Designing a minibinder against a bacterial cyclic nucleotide-binding domain-containing protein

Target sequence: MSHGIRFSDIARMSLFRGFNETFVRLLDLFFVQRNYLQGDTLVLQGTRQDTFFLIIAGEVEITQEVAGRPVQLCILPAGQFFGEINLFDPGTATATVTALTPVVTLEISNEKFRSFITHKPELAADFTFQLAETIVKRFRASSNSLVEELSRPEKVLRAQQTDRGPVA

Starting binder sequence: MRRRRRRRRLRRFLRAFRRELRRWRRSGRREIPEDELREASRAADELERADDPLATRRGVQALLAVVELLARIPRARARR

Predicted complex (target, then binder):
Amino acid sequence: MSHGIRFSDIARMSLFRGFNETFVRLLDLFFVQRNYLQGDTLVLQGTRQDTFFLIIAGEVEITQEVAGRPVQLCILPAGQFFGEINLFDPGTATATVTALTPVVTLEISNEKFRSFITHKPELAADFTFQLAETIVKRFRASSNSLVEELSRPEKVLRAQQTDRGPVA
Amino acid sequence: MRRRRRRRRLRRFLRAFRRELRRWRRSGRREIPEDELREASRAADELERADDPLATRRGVQALLAVVELLARIPRARARR
Repeated sequence: MSHGIRFSDIARMSLFRGFNETFVRLLDLFFVQRNYLQGDTLVLQGTRQDTFFLIIAGEVEITQEVAGRPVQLCILPAGQFFGEINLFDPGTATATVTALTPVVTLEISNEKFRSFITHKPELAADFTFQLAETIVKRFRASSNSLVEELSRPEKVLRAQQTDRGPVA
Repeated sequence: MRRRRRRRRLRRFLRAFRRELRRWRRSGRREIPEDELREASRAADELERADDPLATRRGVQALLAVVELLARIPRARARR
């Protein structure tokens, strides 16, 4: 395979379901593969970010410093992604993302995503639609957790900022 | 991708998008300007009416507008 990542590994991810091998080869033109060691920081809270990260191997932890203390927001395994807002609205990272294991990612900057749209608009649309479907599935998962949270005081839900999921 | 399966998936996605938009409007929050909410709503309507929207430049633009708004909701909520 073109850069050490096999089509079969990518095809199993829900984000790329239904894409053929030709599309996967085109990912090399716009995505960059990166490797991280356990303990490495992928995103540091407070820094500017313009990048979408797809996890193809390993696990990452998302934490946010609140009142000087780190709070774990979630753990994301392979097949998940973060930083999707950066494809449309890059900005300051609100959380830190750290490798809990060795991690391999496919990464695309906002600039490269715009190039992807320009040069391969039909493929970019397919990718964007798969991304959209995955995002709404995350909202369903959060809603189920939110239903359980509604057995708690309403102040707790507002104060916890639980809608801040993996936004790094 | 089969056109009929893609159309069914698109409709399911648009229902979920409209659900999130209704939740946003009920919240009373103003971090997302009203004209942007209207633009995304019009784009969603265009996607639903079109026969094969992802095969056209106009449909691709409509999809991008919807997804852009959808991606902003979690960030806006986090500022509570």

All structures and binding effects described here are computed predictions, not measurements.

Trial 1. L63I, L70Q, R72I and A78S give a large predicted loss against the starting binder, which is the parent sequence. In the parent, Leu63 rests against the target's Thr128 and Phe129, and Leu70 against its Val136 and Phe139. Branching near the backbone at 63 or a polar amide at 70 could spoil this packing, but the variant has no reliable modelled placement to check.

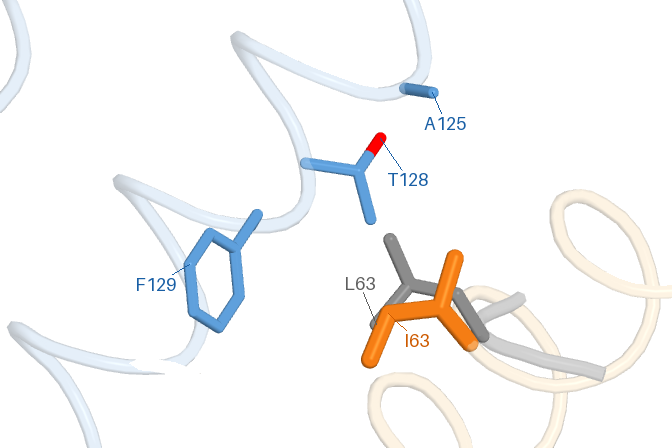
L63I overlaid on the parent's pose near target Ala125, Thr128 and Phe129, with the old side chain gray, the new orange and target residues blue. The close-ups each come from a single predicted structure, whose polar contacts are dashed; some don't hold up in repeat predictions, and the text doesn't count them.

Trial 2. With R9K, A16W, L54Y and A71Y, the binder is predicted to bind much more weakly. Its Ala16 and Ala71 originally sit against the target's Val136 and Ile85, where large rings may not fit. Lysine keeps the charge that pairs Arg9 with target Glu133, but with no dependable binding geometry, that salt bridge's fate is unknown.

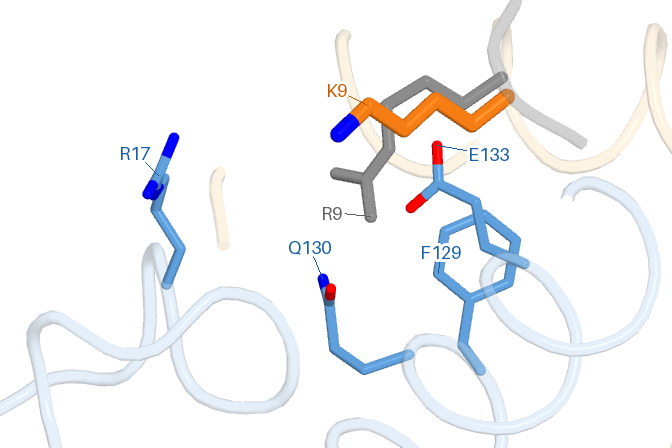
R9K beside target Phe129, Gln130 and Glu133.

Trial 3. L54I, E68R and R80K bring a large predicted loss. The binder shifts, although its Ile54 still meets target Phe129, now with Ala125, and Arg68 stays against target Phe88. Farther along the binder, Pro74 leaves target Phe139, while Arg75 moves onto that ring and gives up target Ile85 and a hydrogen bond to the Asp89 backbone. The charge reversal at 68 may drive this rearrangement, but it is not tested alone.

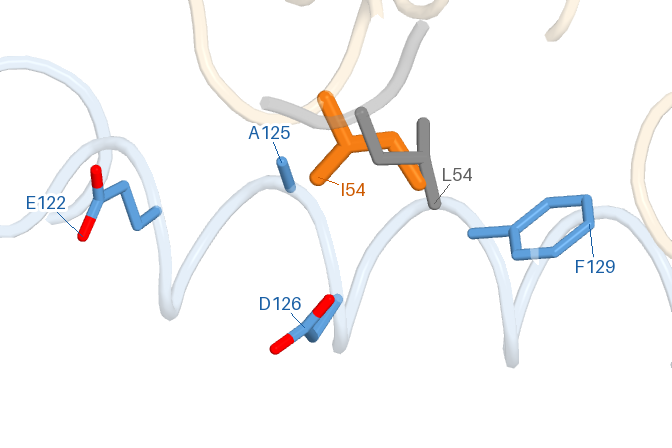
L54I among target Glu122, Ala125, Asp126 and Phe129.

Trial 4. The combination R6S, L63F and A78R is predicted to bind far more weakly, and its position on the target is uncertain. Serine cannot reproduce the salt bridge from binder Arg6 to target Asp126. Phenylalanine at 63 remains hydrophobic but may be too bulky beside the target's Thr128 and Phe129.

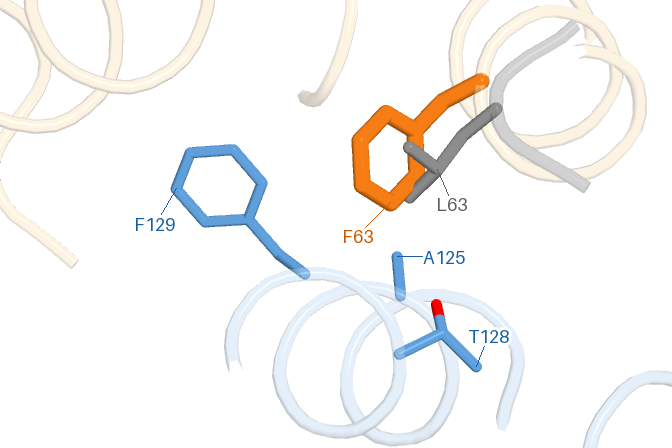
L63F next to target Ala125, Thr128 and Phe129.

Trial 5. R9V, L10K, L63F and R75Q produce a large predicted loss, with no credible bound arrangement. Binder Arg9 and Arg75 lose the charges that pair with target Glu133 and Asp89. Meanwhile, lysine brings a charge to where Leu10 touches target Phe129, a potentially costly place to bury one. Any of these could contribute.

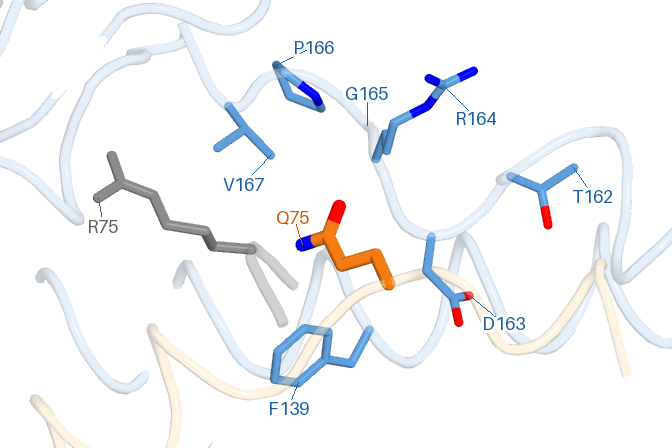
R75Q superposed on the parent's pose, with target Phe139 and Thr162 through Val167.

Trial 6. For M1I, L64R and V67I, the result is a large predicted loss. The parent's Leu64 lies against target Ile117, and its Val67 fits among target Phe88, Thr128 and Ala132. Arginine's charge or isoleucine's extra carbon may be hard to accommodate on this mostly nonpolar surface, though the new contacts cannot be established.

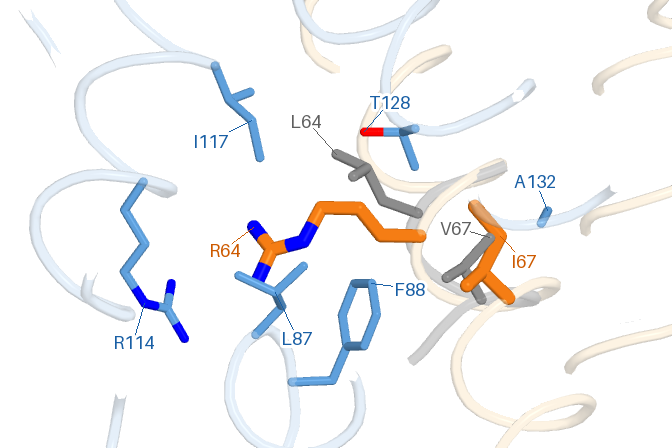
V67I and L64R near target Phe88, Arg114, Ile117, Thr128 and Ala132.

Trial 7. A55S, L69V, R72K and R75K give a predicted gain, and this variant becomes the parent sequence. Binder Lys75 preserves arginine's contact with target Ile85, its salt bridge to Asp89 and its hydrogen bond to that residue's backbone. Lys72 settles against target Asp89, which Arg72 only grazed, and binder Arg77 now reaches target Phe139. Ser55 and Val69 have little or no target contact. A better fit around the acidic loop is a plausible explanation, though no single substitution can take credit.

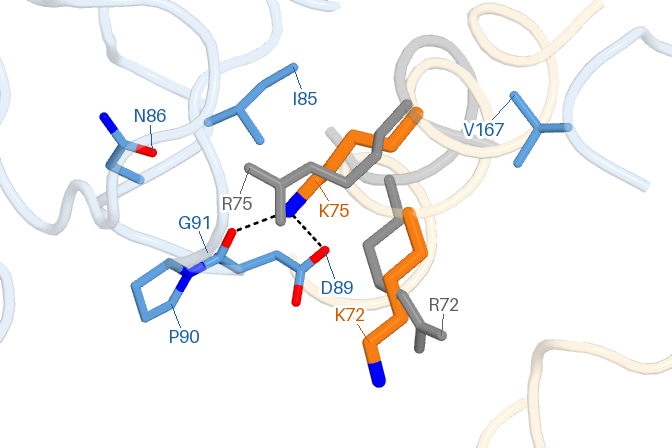
R75K and R72K beside target Ile85, Asn86, Asp89, Pro90 and Gly91.

Trial 8. F13E, L63M and A71L are predicted to weaken binding greatly, and no trustworthy complex emerges. The binder's Phe13 spans the target's Phe129, Ala132 and Val136. Glutamate replaces that broad nonpolar surface with a negative charge near target Glu133, making it a likely culprit, although the changes at 63 and 71 may also matter.

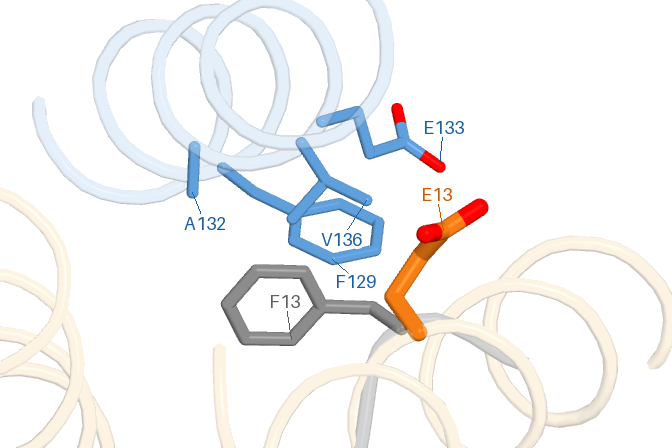
F13E placed on the parent's pose, with target Phe129, Ala132, Glu133 and Val136.

Trial 9. With E68A, L70W, A71V and R77P, the binder is predicted to bind more weakly. Its Ala68 lacks the salt bridge that Glu68 makes to target Arg114 in this parent, and only brushes Phe88. Trp70 keeps target Val136 but trades Ile135 for Arg140, while Val71 reaches target Phe139 and Pro77 loses it. The binder shifts and forms new salt bridges, from its Arg3 to target Glu122 and its Glu20 to target Arg140, which apparently do not make up for the losses.

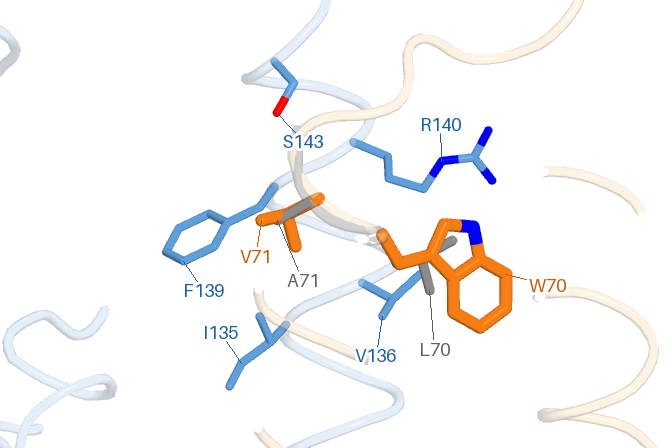
A71V and L70W, with the old binder laid onto the new pose, near target Ile135, Val136, Phe139 and Arg140.

Trial 10. L64M, K72E and R79E lead to a large predicted loss. Binder Met64 touches target Phe88 and Ile117 just as leucine does in the parent, and position 79 has no lasting contact in either form. Glu72, however, puts a negative charge beside target Asp89, and binder Lys75 slips off target Ile85. Repulsion at the acidic loop is the most natural inference.

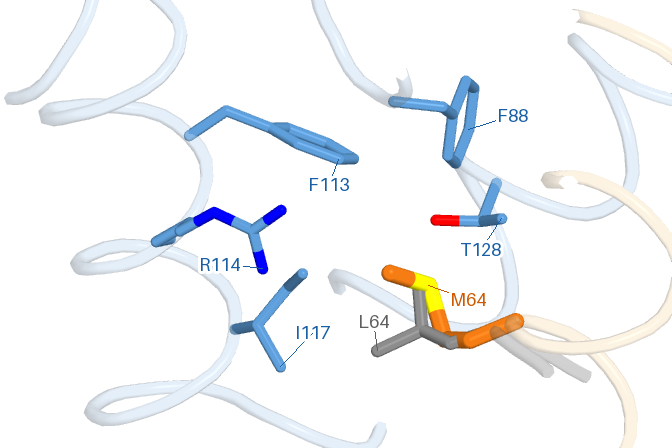
L64M among target Phe88, Phe113, Arg114, Ile117 and Thr128.

Trial 11. The variant carrying L10Y, L54A, A71R and K75R is predicted to bind much more weakly, without a well-defined placement. Two binder leucines that touch target Phe129 change size, and a long charged side chain replaces Ala71 near target Ile85 and Phe88. These seem likelier causes than Arg75, which engaged target Asp89 in the starting binder.

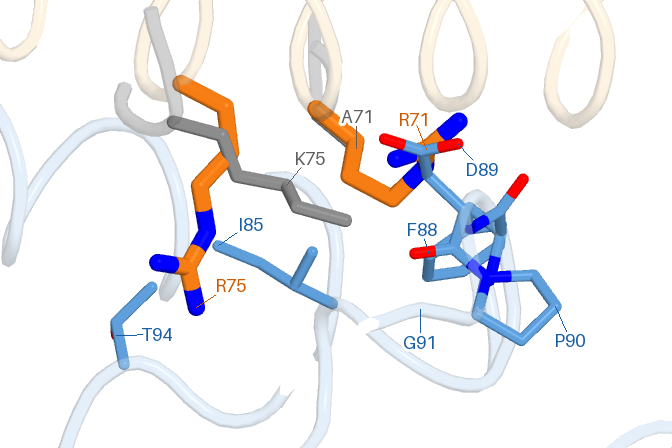
K75R and A71R mapped onto the parent's pose near target Ile85, Phe88 and Asp89.

Trial 12. From R9Y, F13L and E68L comes a large predicted loss. The binder gives up the charges that pair its Arg9 with target Glu133 and its Glu68 with target Arg114, and leucine offers less surface than Phe13 to target Phe129, Ala132 and Val136. The modelled complex is too uncertain to separate these effects.

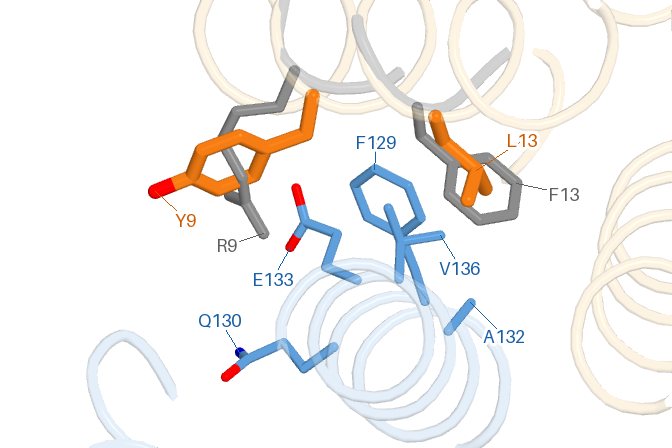
R9Y and F13L overlaid on the parent's pose beside target Phe129, Ala132, Glu133 and Val136.

Trial 13. R2T, R9E, S55Y and K72R cause a large predicted loss and leave the binding mode unresolved. Glutamate at binder position 9 would face target Glu133 with a like charge, probably turning attraction into repulsion. The parent's Arg2 and Ser55 only skim the target, and Arg72 restores the starting residue.

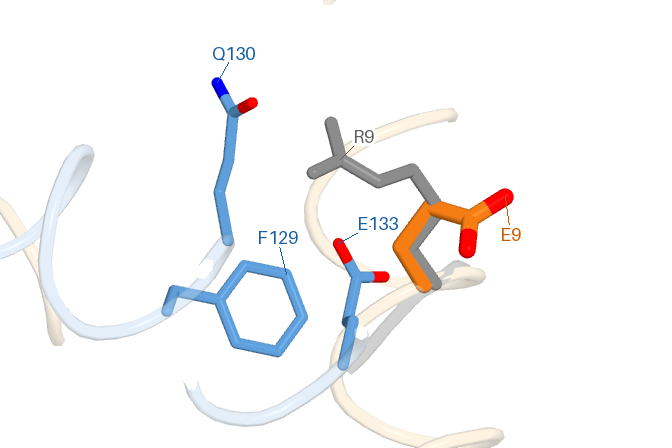
R9E superposed on the parent's pose, with target Phe129, Gln130 and Glu133.

Trial 14. With R6Q, L54A and K75M, the binder is predicted to bind far more weakly, and no convincing docked structure results. Neutral replacements for its Arg6 and Lys75 cannot form salt bridges to target Asp126 and Asp89, and methionine cannot supply lysine's hydrogen bond. Alanine at 54 probably also covers less of target Phe129.

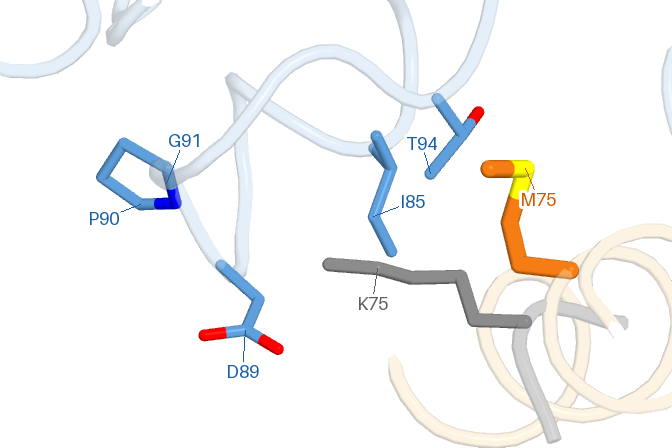
K75M near target Ile85, Asp89, Pro90 and Gly91.

Trial 15. V60T, Q61Y and P74I yield a predicted gain and are carried forward. Binder Thr60 keeps valine's contact with target Ala125, while also touching Pro121 and hydrogen bonding to its backbone. Where Gln61 had no stable contact, Tyr61 lies against target Ile117 and hydrogen bonds to Thr118. Ile74 retains proline's contact with target Phe139 and adds Ile85, and binder Lys75 gains a hydrogen bond to target Asn86. Together these plausibly outweigh the contacts lost between binder Leu70 and target Val136, and binder Ile73 and target Phe139.

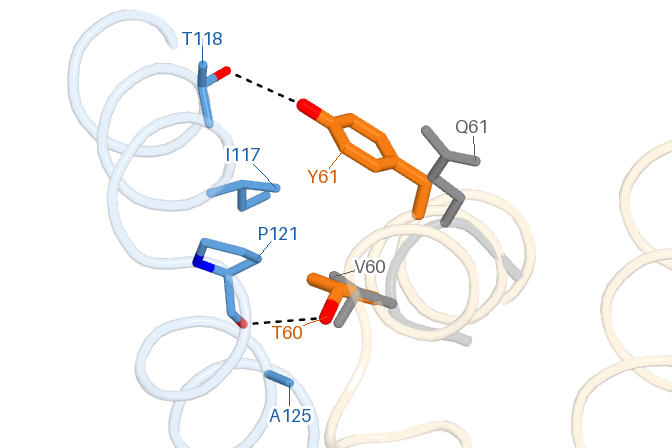
V60T and Q61Y beside target Ile117, Thr118, Pro121 and Ala125.

The best design combines the substitutions from trials 7 and 15. It has a confidently modelled interface and is predicted to bind much more tightly than the starting binder.

Final sequence: MRRRRRRRRLRRFLRAFRRELRRWRRSGRREIPEDELREASRAADELERADDPLSTRRGTYALLAVVEVLAKIIKARARR

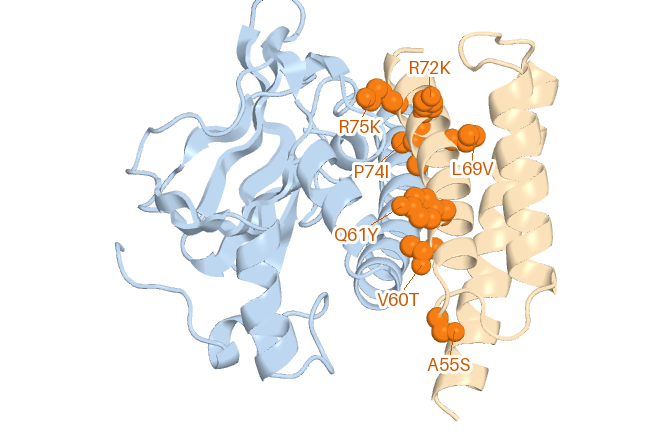
The whole final complex, with the target pale blue, the binder pale orange and side chains that differ from the start as orange spheres.

The predictions favor a closely fitted hydrophobic center, although substitutions always came in groups, so individual preferences remain inferences. On the binder, Leu10, Phe13, Leu54 and Leu63 surround target Phe129, Leu64 and Val67 cover target Phe88, and Leu70 meets target Ile135. Small residues appear to suit positions 16 and 71. The favored additions are a small hydroxyl side chain at 60 facing target Pro121, a hydrogen-bonding aromatic at 61 facing target Ile117 and Thr118, and a branched hydrophobe at 74 between target Ile85 and Phe139.

Around that center, the predictions favor complementary charges: binder Arg6 and Arg9 opposite target Asp126 and Glu133, Lys72 and Lys75 at target Asp89, and Glu68 opposite target Arg114. They argue against neutralizing or reversing those charges, introducing charge at 10, 13 or 64, and crowding the tight positions 16, 63 and 71.